An arginine stands out on a helix of the target, an N-acetyltransferase from Bacillales, offering both a positive charge and a long flank for nonpolar contact. Nearby lie a leucine, a histidine and several lysines. The binder is a 66-residue miniprotein that faces this site with two helices.

Target sequence: MTFPKLNTMRLQLVEITKKHTENYYAILSMDEVTKYYGMDPLKNKSDALGMIRSFHQNYESNRGIRWGIIISDTQEFAGTVGLNNLSLWSKKAEIGYELHPNYWNQGYITEAVEGVLNYAFDELQLFRMGAVTYPQNTASITVLEKLGFQREGLLRGYLYQNDQSYDANIFSLLKNEWKENLAEKTIESH

Starting binder: SEEEIEMTKRQIARTKQDIADVKDLMVEEAKKGGEDTPKVLKGYAAFLAELERELAQLQAQLARLL

Here is the predicted structure of the unmutated complex.
């Protein structure tokens, strides 16, 4: 099977390979990136390669898809976006993403997630997209709400990081809600 | 079964590619010669050892399947 490359206005969403190991490590070795990602910062480039290998394994087993985010104009590796806990049988997945701080506040994550949502609902025929966030991750919450995700509740003690347990918000977006959002956006785009 | 044989062959091919990838990255890191290079190379070496163990297990599995 061919990895599903995606394109948006400013981004190329591509398969992550060994060539991205150093750039991926640089992103995930930063405290400010991993703070709300549910993991400790990576300490070695080999850890990043191990994660890239797990992305390939998950893709081959239909349990997930992880794209590298490439800025089209500069060809810089900016972060990742993808589907976790993918179940084609249950028609659901969870969206996850991270971005190098240099690319924050430029609409890149919203643009990347839109591309993945279109793929997930149109090509994979999923019904539900979920998302889990730290309550303090207001940037991610803002992205999710802008995209039409609805908060379903609080999962007590759901996340573990830095020898502590944390609560998590759980969000969802349904296929019909996404299609309605696209229809309204097209009408209002004058 | 024929399906198990083909899946095991694909896993072997993937693991061999991963081994080659780690070796390439080790060579590139050694050429850079940075302050952290010894730590990075130890990490890659440990990962390589895990992959080689996995490959041996997969090859034994294939031999049992024919």
């Amino acid at each position: 099977m061919t990895f599903p490359k995606l394109n948006t206005m400013r981004l190329q969403l591509v398969e992550i390979t060994k060539k991205h190991t150093e750039n991926y490590y640089a992103i995930l070795s930063m405290d400010e990136v991993t703070k709300y990602y549910g993991m400790d910062p990576l300490k070695n480039k080999s850890d990043a390669l191990g994660m890239i290998r797990s992305f390939h394994q998950n893709y081959e087993s239909n349990r997930g898809i992880r794209w590298g985010i490439i800025i089209s104009d500069t060809q810089e590796f900016a972060g990742t976006v993808g589907l976790n806990n993918l179940s084609l049988w249950s028609k659901k997945a969870e969206i996850g993403y991270e971005l190098h701080p240099n690319y924050w506040n430029q609409g890149y994550i919203t643009e990347a997630v839109e591309g993945v949502l279109n793929y997930a609902f149109d090509e994979l025929q999923l019904f539900r997209m979920g998302a889990v966030t730290y309550p303090q991750n207001t940037a991610s919450i803002t992205v999710l709400e802008k995209l039409g995700f609805q908060r379903e509740g609080l999962l007590r003690g759901y996340l573990y990081q830095n020898d502590q347990s944390y609560d998590a918000n759980i969000f969802s977006l349904l296929k019909n809600e996404w299609k309605e959002n696209l229809a309204e956006k097209t009408i209002e785009s004058h | 079964s024929e399906e198990e044989i083909e899946m095991t062959k694909r896993q072997i091919a993937r693991t061999k590619q991963d081994i080659a990838d780690v070796k390439d990255l080790m060579v590139e890191e050694a050429k850079k010669g940075g302050e952290d290079t010894p730590k990075v190379l130890k990490g890659y070496a440990a990962f390589l050892a895990e992959l080689e163990r996995e490959l041996a297990q997969l090859q034994a599995q294939l031999a049992r399947l024919l």

All structures and binding outcomes here come from computation, not measurement. Each trial makes substitutions in the running best, which at first is the starting binder.

## Trial 1: position 47

Q: Does F47->L improve or worsen predicted binding?

A: Neither; it looks neutral. On binder helix 2, phenylalanine rests against target L49, G50 and the arginine, R53. The smaller leucine reaches only L49, so the ring's extra reach seems dispensable here. The running best keeps F47.

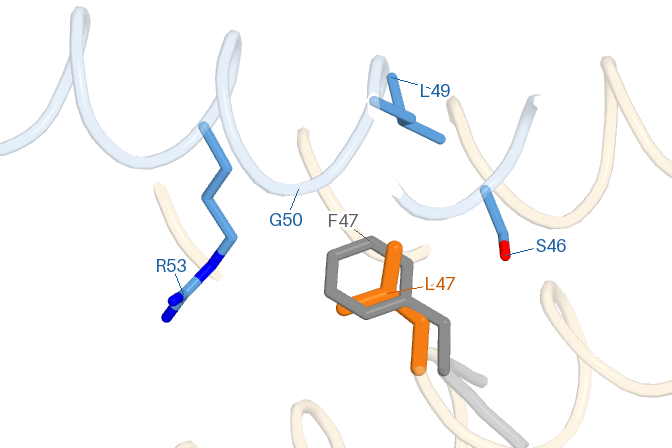
F47->L, with the old side chain gray, the new one orange, and target S46, L49, G50 and R53 blue. Dashes in these pictures mark polar contacts in a single prediction; the discussion ignores those that don't recur across predictions.

## Trial 2: positions 32 and 39

Q: Is K32->M with K39->L a downgrade from the running best?

A: Yes, a large predicted downgrade. Binder K32, on helix 1, forms a salt bridge with target E22, though it lies near the like-charged target K45. Binder K39, on helix 2, hydrogen-bonds to the backbone of target K43 and, through its own backbone, to target N44. With nonpolar replacements, the binder cannot be placed reliably. Lost polar contacts may be why, and both lysines stay.

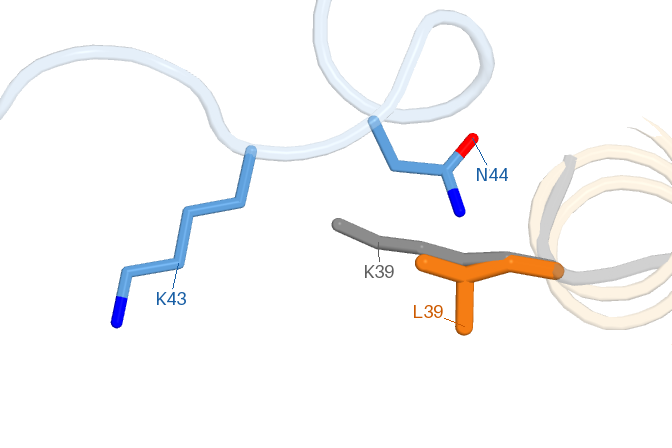
K39->L near target K43 and N44, with the variant laid onto the earlier pose.

## Trial 3: position 14

Q: Does R14->Y weaken or strengthen binding?

A: It weakens predicted binding sharply. R14, on binder helix 1, lies against target H56 and hydrogen-bonds to it. The tyrosine variant has no dependable placement, perhaps because a rigid ring cannot mimic arginine's flexible reach. R14 stays.

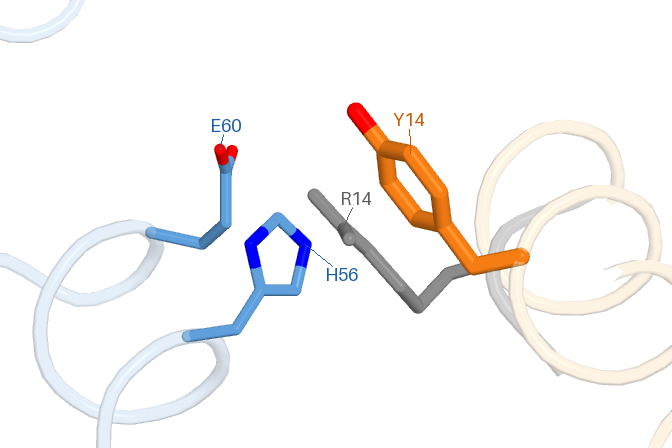
R14->Y beside target H56 and E60.

## Trial 4: position 36

Q: After D36->E, does binding go down?

A: No, it is predicted to stay level. Neither acid makes a lasting target contact from this spot on binder helix 2, and the charge is unchanged. The running best keeps D36.

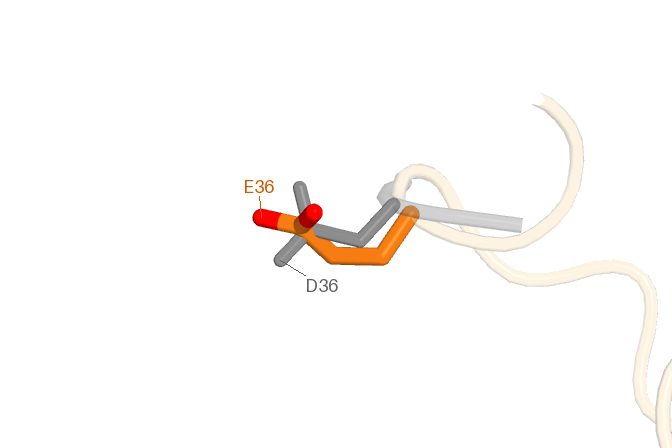
D36->E, with no target residue close enough to draw.

## Trial 5: positions 14 and 15

Q: Are R14->N and T15->E likely to make the binder stickier?

A: No, it is predicted to be less sticky. On binder helix 1, R14 engages target H56 while T15 grazes target R53. The variant's contacts are uncertain, and it is dropped. Asparagine, like tyrosine, may be a poor stand-in for arginine, but the new glutamate could also contribute.

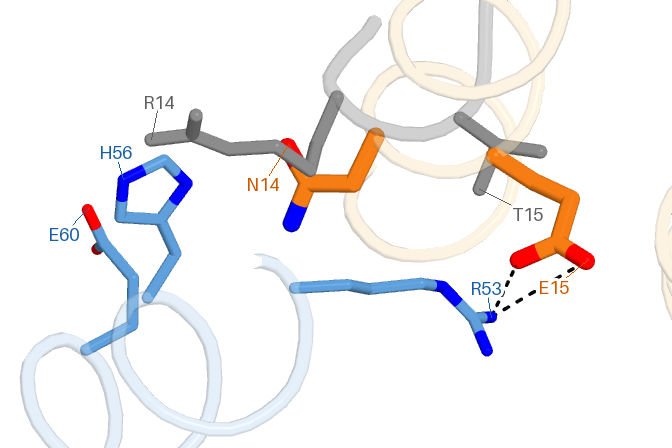
R14->N and T15->E with target R53, H56 and E60.

## Trial 6: positions 24 and 40

Q: Do D24->I and V40->L improve or worsen binding?

A: They greatly worsen the prediction. D24, on binder helix 1, pairs with target K18, and V40, on helix 2, leans on target K45. No clear docking emerges afterward. Isoleucine cannot form the salt bridge and leucine adds bulk, so either could be responsible. Neither is kept.

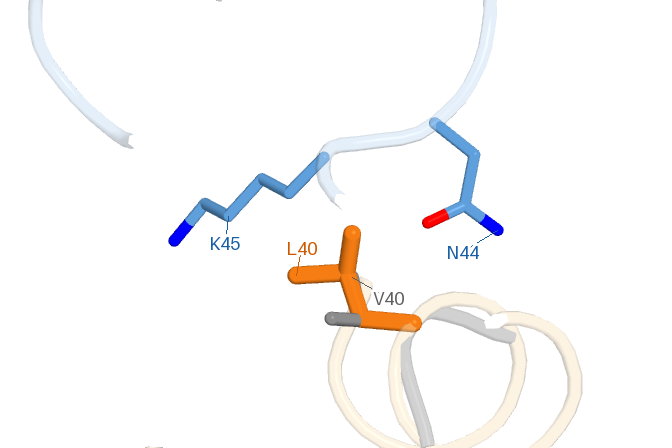
V40->L near target N44 and K45, overlaid on the earlier pose.

## Trial 7: position 22

Q: Should V22->A be considered a downgrade?

A: No, it is a predicted upgrade. On binder helix 1, valine sits against target L49, whereas alanine only brushes it. Reduced contact does not explain the gain, though alanine's preference for helices may help. A22 enters the running best.

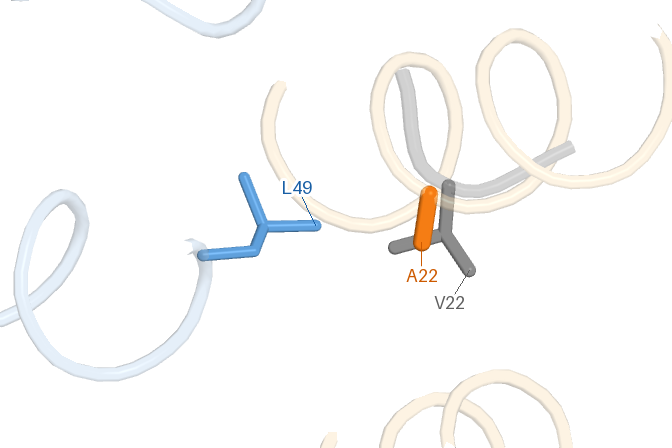
V22->A beside target L49.

## Trial 8: positions 47 and 54

Q: Do F47->R and E54->Y weaken or strengthen binding?

A: They weaken modelled binding severely. On binder helix 2, F47 covers target L49 and G50, and E54 forms a salt bridge with target R53. The variant finds no convincing fit. Adding a positive charge and removing a negative one near that arginine is plausibly unfavorable. Both substitutions are discarded.

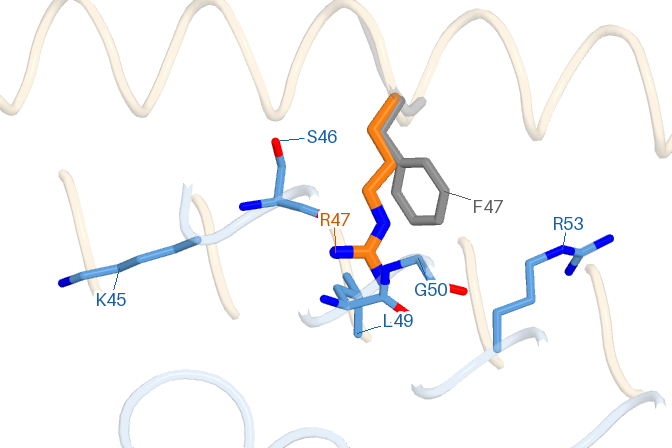
F47->R near target L49, G50 and R53, overlaid on the earlier pose.

## Trial 9: positions 50 and 51

Q: After E50->Q and L51->I, does binding go down?

A: No, predicted binding goes up instead. Both sit on binder helix 2. Position 50 has no persistent target contact before or after, and isoleucine meets target R53 as leucine does. The contacts do not reveal which substitution helps, or why. Both are carried forward.

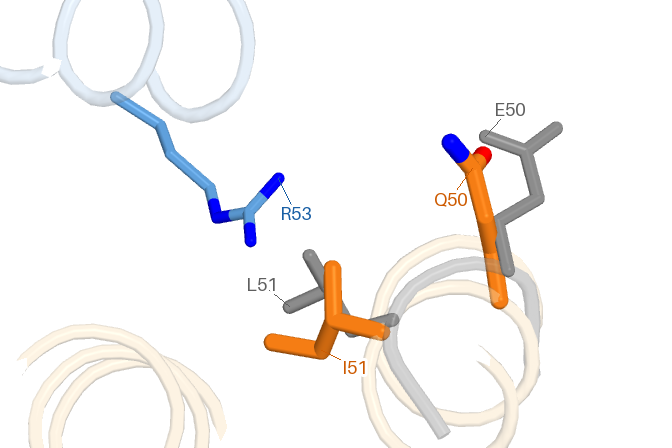
L51->I and E50->Q with target R53.

## Trial 10: positions 21 and 43

Q: Are D21->Y and G43->T likely to make the binder stickier?

A: No, it is expected to be far less sticky. D21, on binder helix 1, nestles against target K18 in a salt bridge, while G43, on helix 2, skims target N44 and S46. The variant's position is unresolved. Losing the charge pair or crowding the glycine site could explain this, and neither substitution is kept.

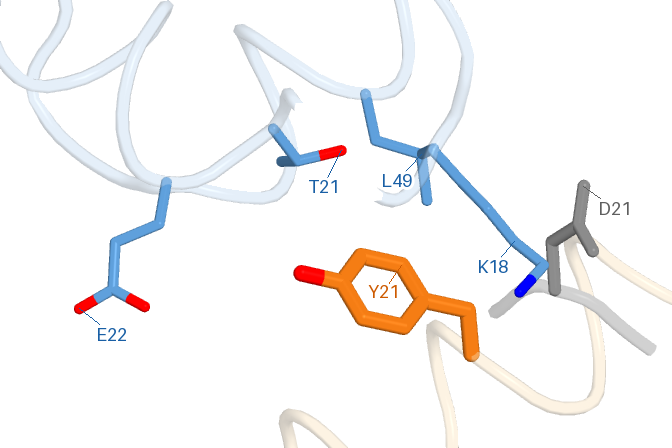
D21->Y with target K18, T21, E22 and L49.

## Trial 11: positions 40 and 43

Q: Do V40->E and G43->A improve or worsen binding?

A: They improve predicted binding. On binder helix 2, valine touches only target K45, whereas glutamate lies along target N44 and K45 and hydrogen-bonds to the K45 backbone. Alanine settles against target N44, which glycine merely skims.

Elsewhere, binder F47 gains contact with target S46 and loses it with R53, binder Y44 leaves target L49, and binder K39 loses its backbone bond to target N44. The gains apparently outweigh these losses, though neither substitution can be credited alone. Both join the running best.

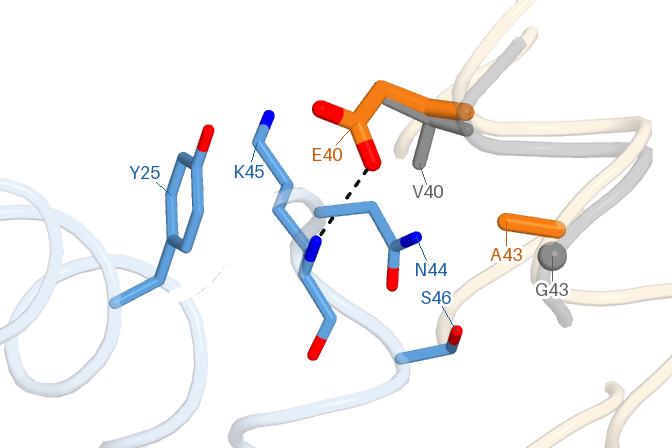
V40->E and G43->A with target Y25, N44, K45 and S46.

## Trial 12: positions 21 and 44

Q: Is D21->Q with Y44->Q a downgrade from the running best?

A: Yes, a steep predicted downgrade. Binder D21 pairs with target K18, and Y44, on binder helix 2, lies across target K45 and S46. Glutamine supplies neither the charge nor the ring, which may be why no trustworthy complex forms. The running best stands.

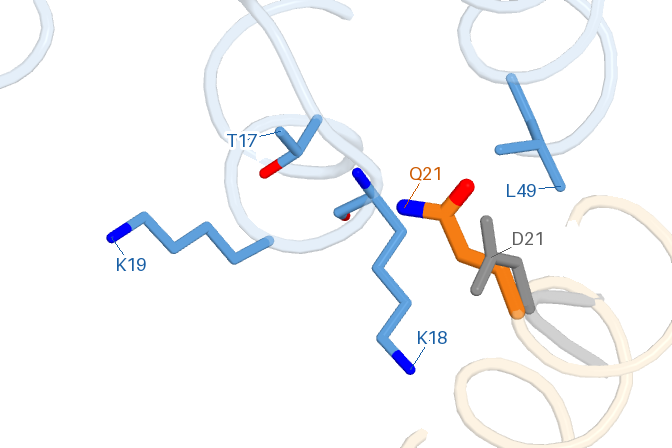
D21->Q near target K18 and L49, overlaid on the earlier pose.

## Trial 13: positions 35 and 40

Q: Do E35->K and E40->V weaken or strengthen binding?

A: They greatly weaken computed binding. E35, in a binder loop, has no stable target contact, while binder E40 bonds to the backbone of target K45. The variant cannot be docked with confidence. Valine cannot make that bond, and both substitutions make the binder less negative opposite a lysine-rich site, so either effect may matter. Both glutamates stay.

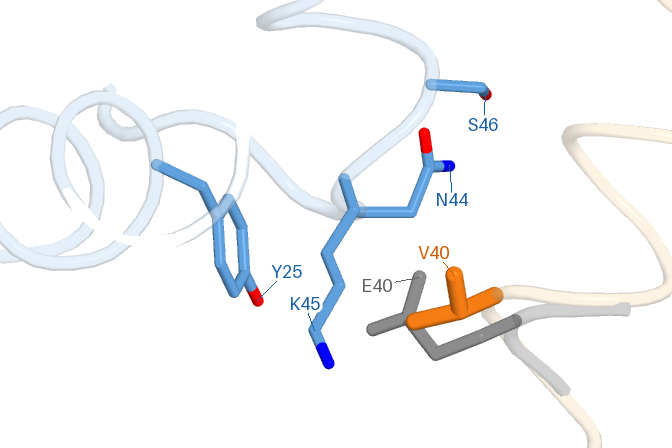
E40->V near target N44, K45 and S46, overlaid on the earlier pose.

## Trial 14: position 29

Q: After E29->D, does binding go down?

A: Yes, predicted binding falls a long way. On binder helix 1, the shorter acid retains the salt bridge to target K45, but binder Y44 loses contact with that lysine. Aspartate may draw the lysine away from the ring, suggesting that reach matters as well as charge. E29 stays.

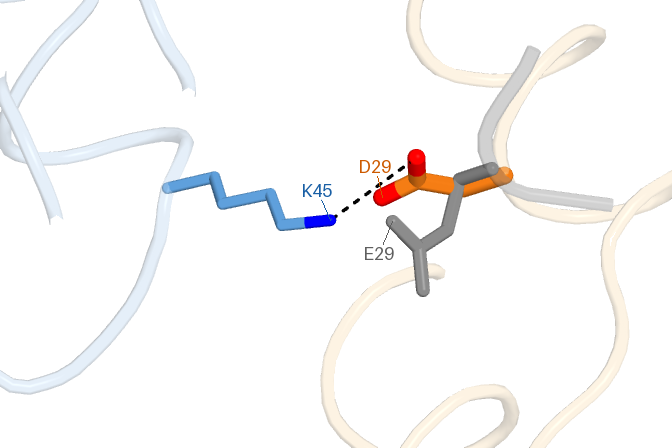
E29->D beside target K45.

## Trial 15: positions 18 and 40

Q: Are D18->Q and E40->N likely to make the binder stickier?

A: No, it is predicted to be much less sticky. D18, on binder helix 1, lies against target R53 in a salt bridge, and binder E40 engages target N44 and K45. With neutral amides, the binding arrangement is uncertain. Lost charge at either site, or shorter reach at 40, could be the cause. The variant is set aside.

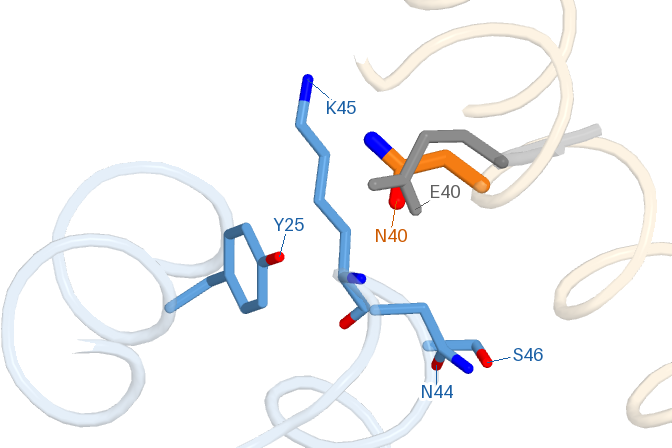
E40->N near target N44, K45 and S46, overlaid on the earlier pose.

## Trial 16: positions 28 and 40

Q: Do E28->I and E40->V improve or worsen binding?

A: They worsen predicted binding sharply. E28, on binder helix 1, has no regular target partner, whereas valine at 40 again removes the group that bonds to the target K45 backbone. No reliable fit results, and neither is kept. Suspicion falls on losing E40, although that change is never tested alone.

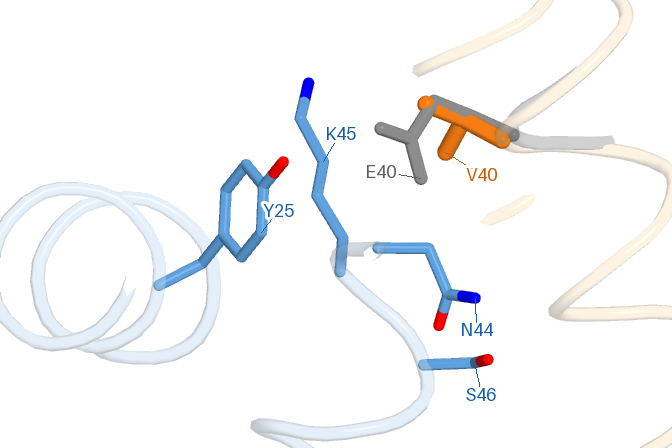
E40->V near target Y25, N44 and K45, overlaid on the earlier pose.

## What this target wants

The overall best comes from trial 11 and carries V22->A, V40->E, G43->A, E50->Q and L51->I. It is predicted to bind far better than the start, with a confidently modelled interface.

Final binder: SEEEIEMTKRQIARTKQDIADAKDLMVEEAKKGGEDTPKELKAYAAFLAQIERELAQLQAQLARLL

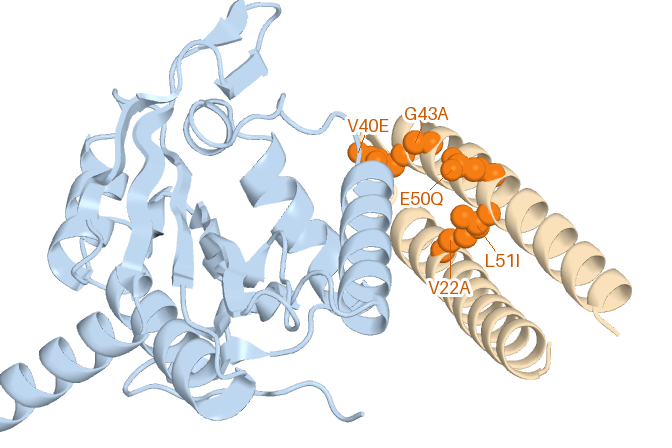
The final complex, with the target pale blue, the binder pale orange, and side chains that differ from the start as orange spheres.

The predictions favor binder acids facing the target's positive residues: D18 and E54 at R53, D21 and D24 at K18, and E29, with glutamate's full reach, at K45. They also favor binder R14 against target H56. The best design keeps binder K32 opposite target E22 and binder K39 at the target K43 backbone.

Around target N44 and K45, the favored pairing is glutamate at binder position 40 with a small alanine at 43. Binder L25, Y44, F47 and I51 supply nonpolar surface along the target helix from K45 to R53. Leucine looks tolerable at binder position 47, and alanine is preferred to valine at 22.

The predictions disfavor replacing binder R14, shortening E29, or trading the charged interface residues for neutral ones, although much of that last lesson rests on paired substitutions.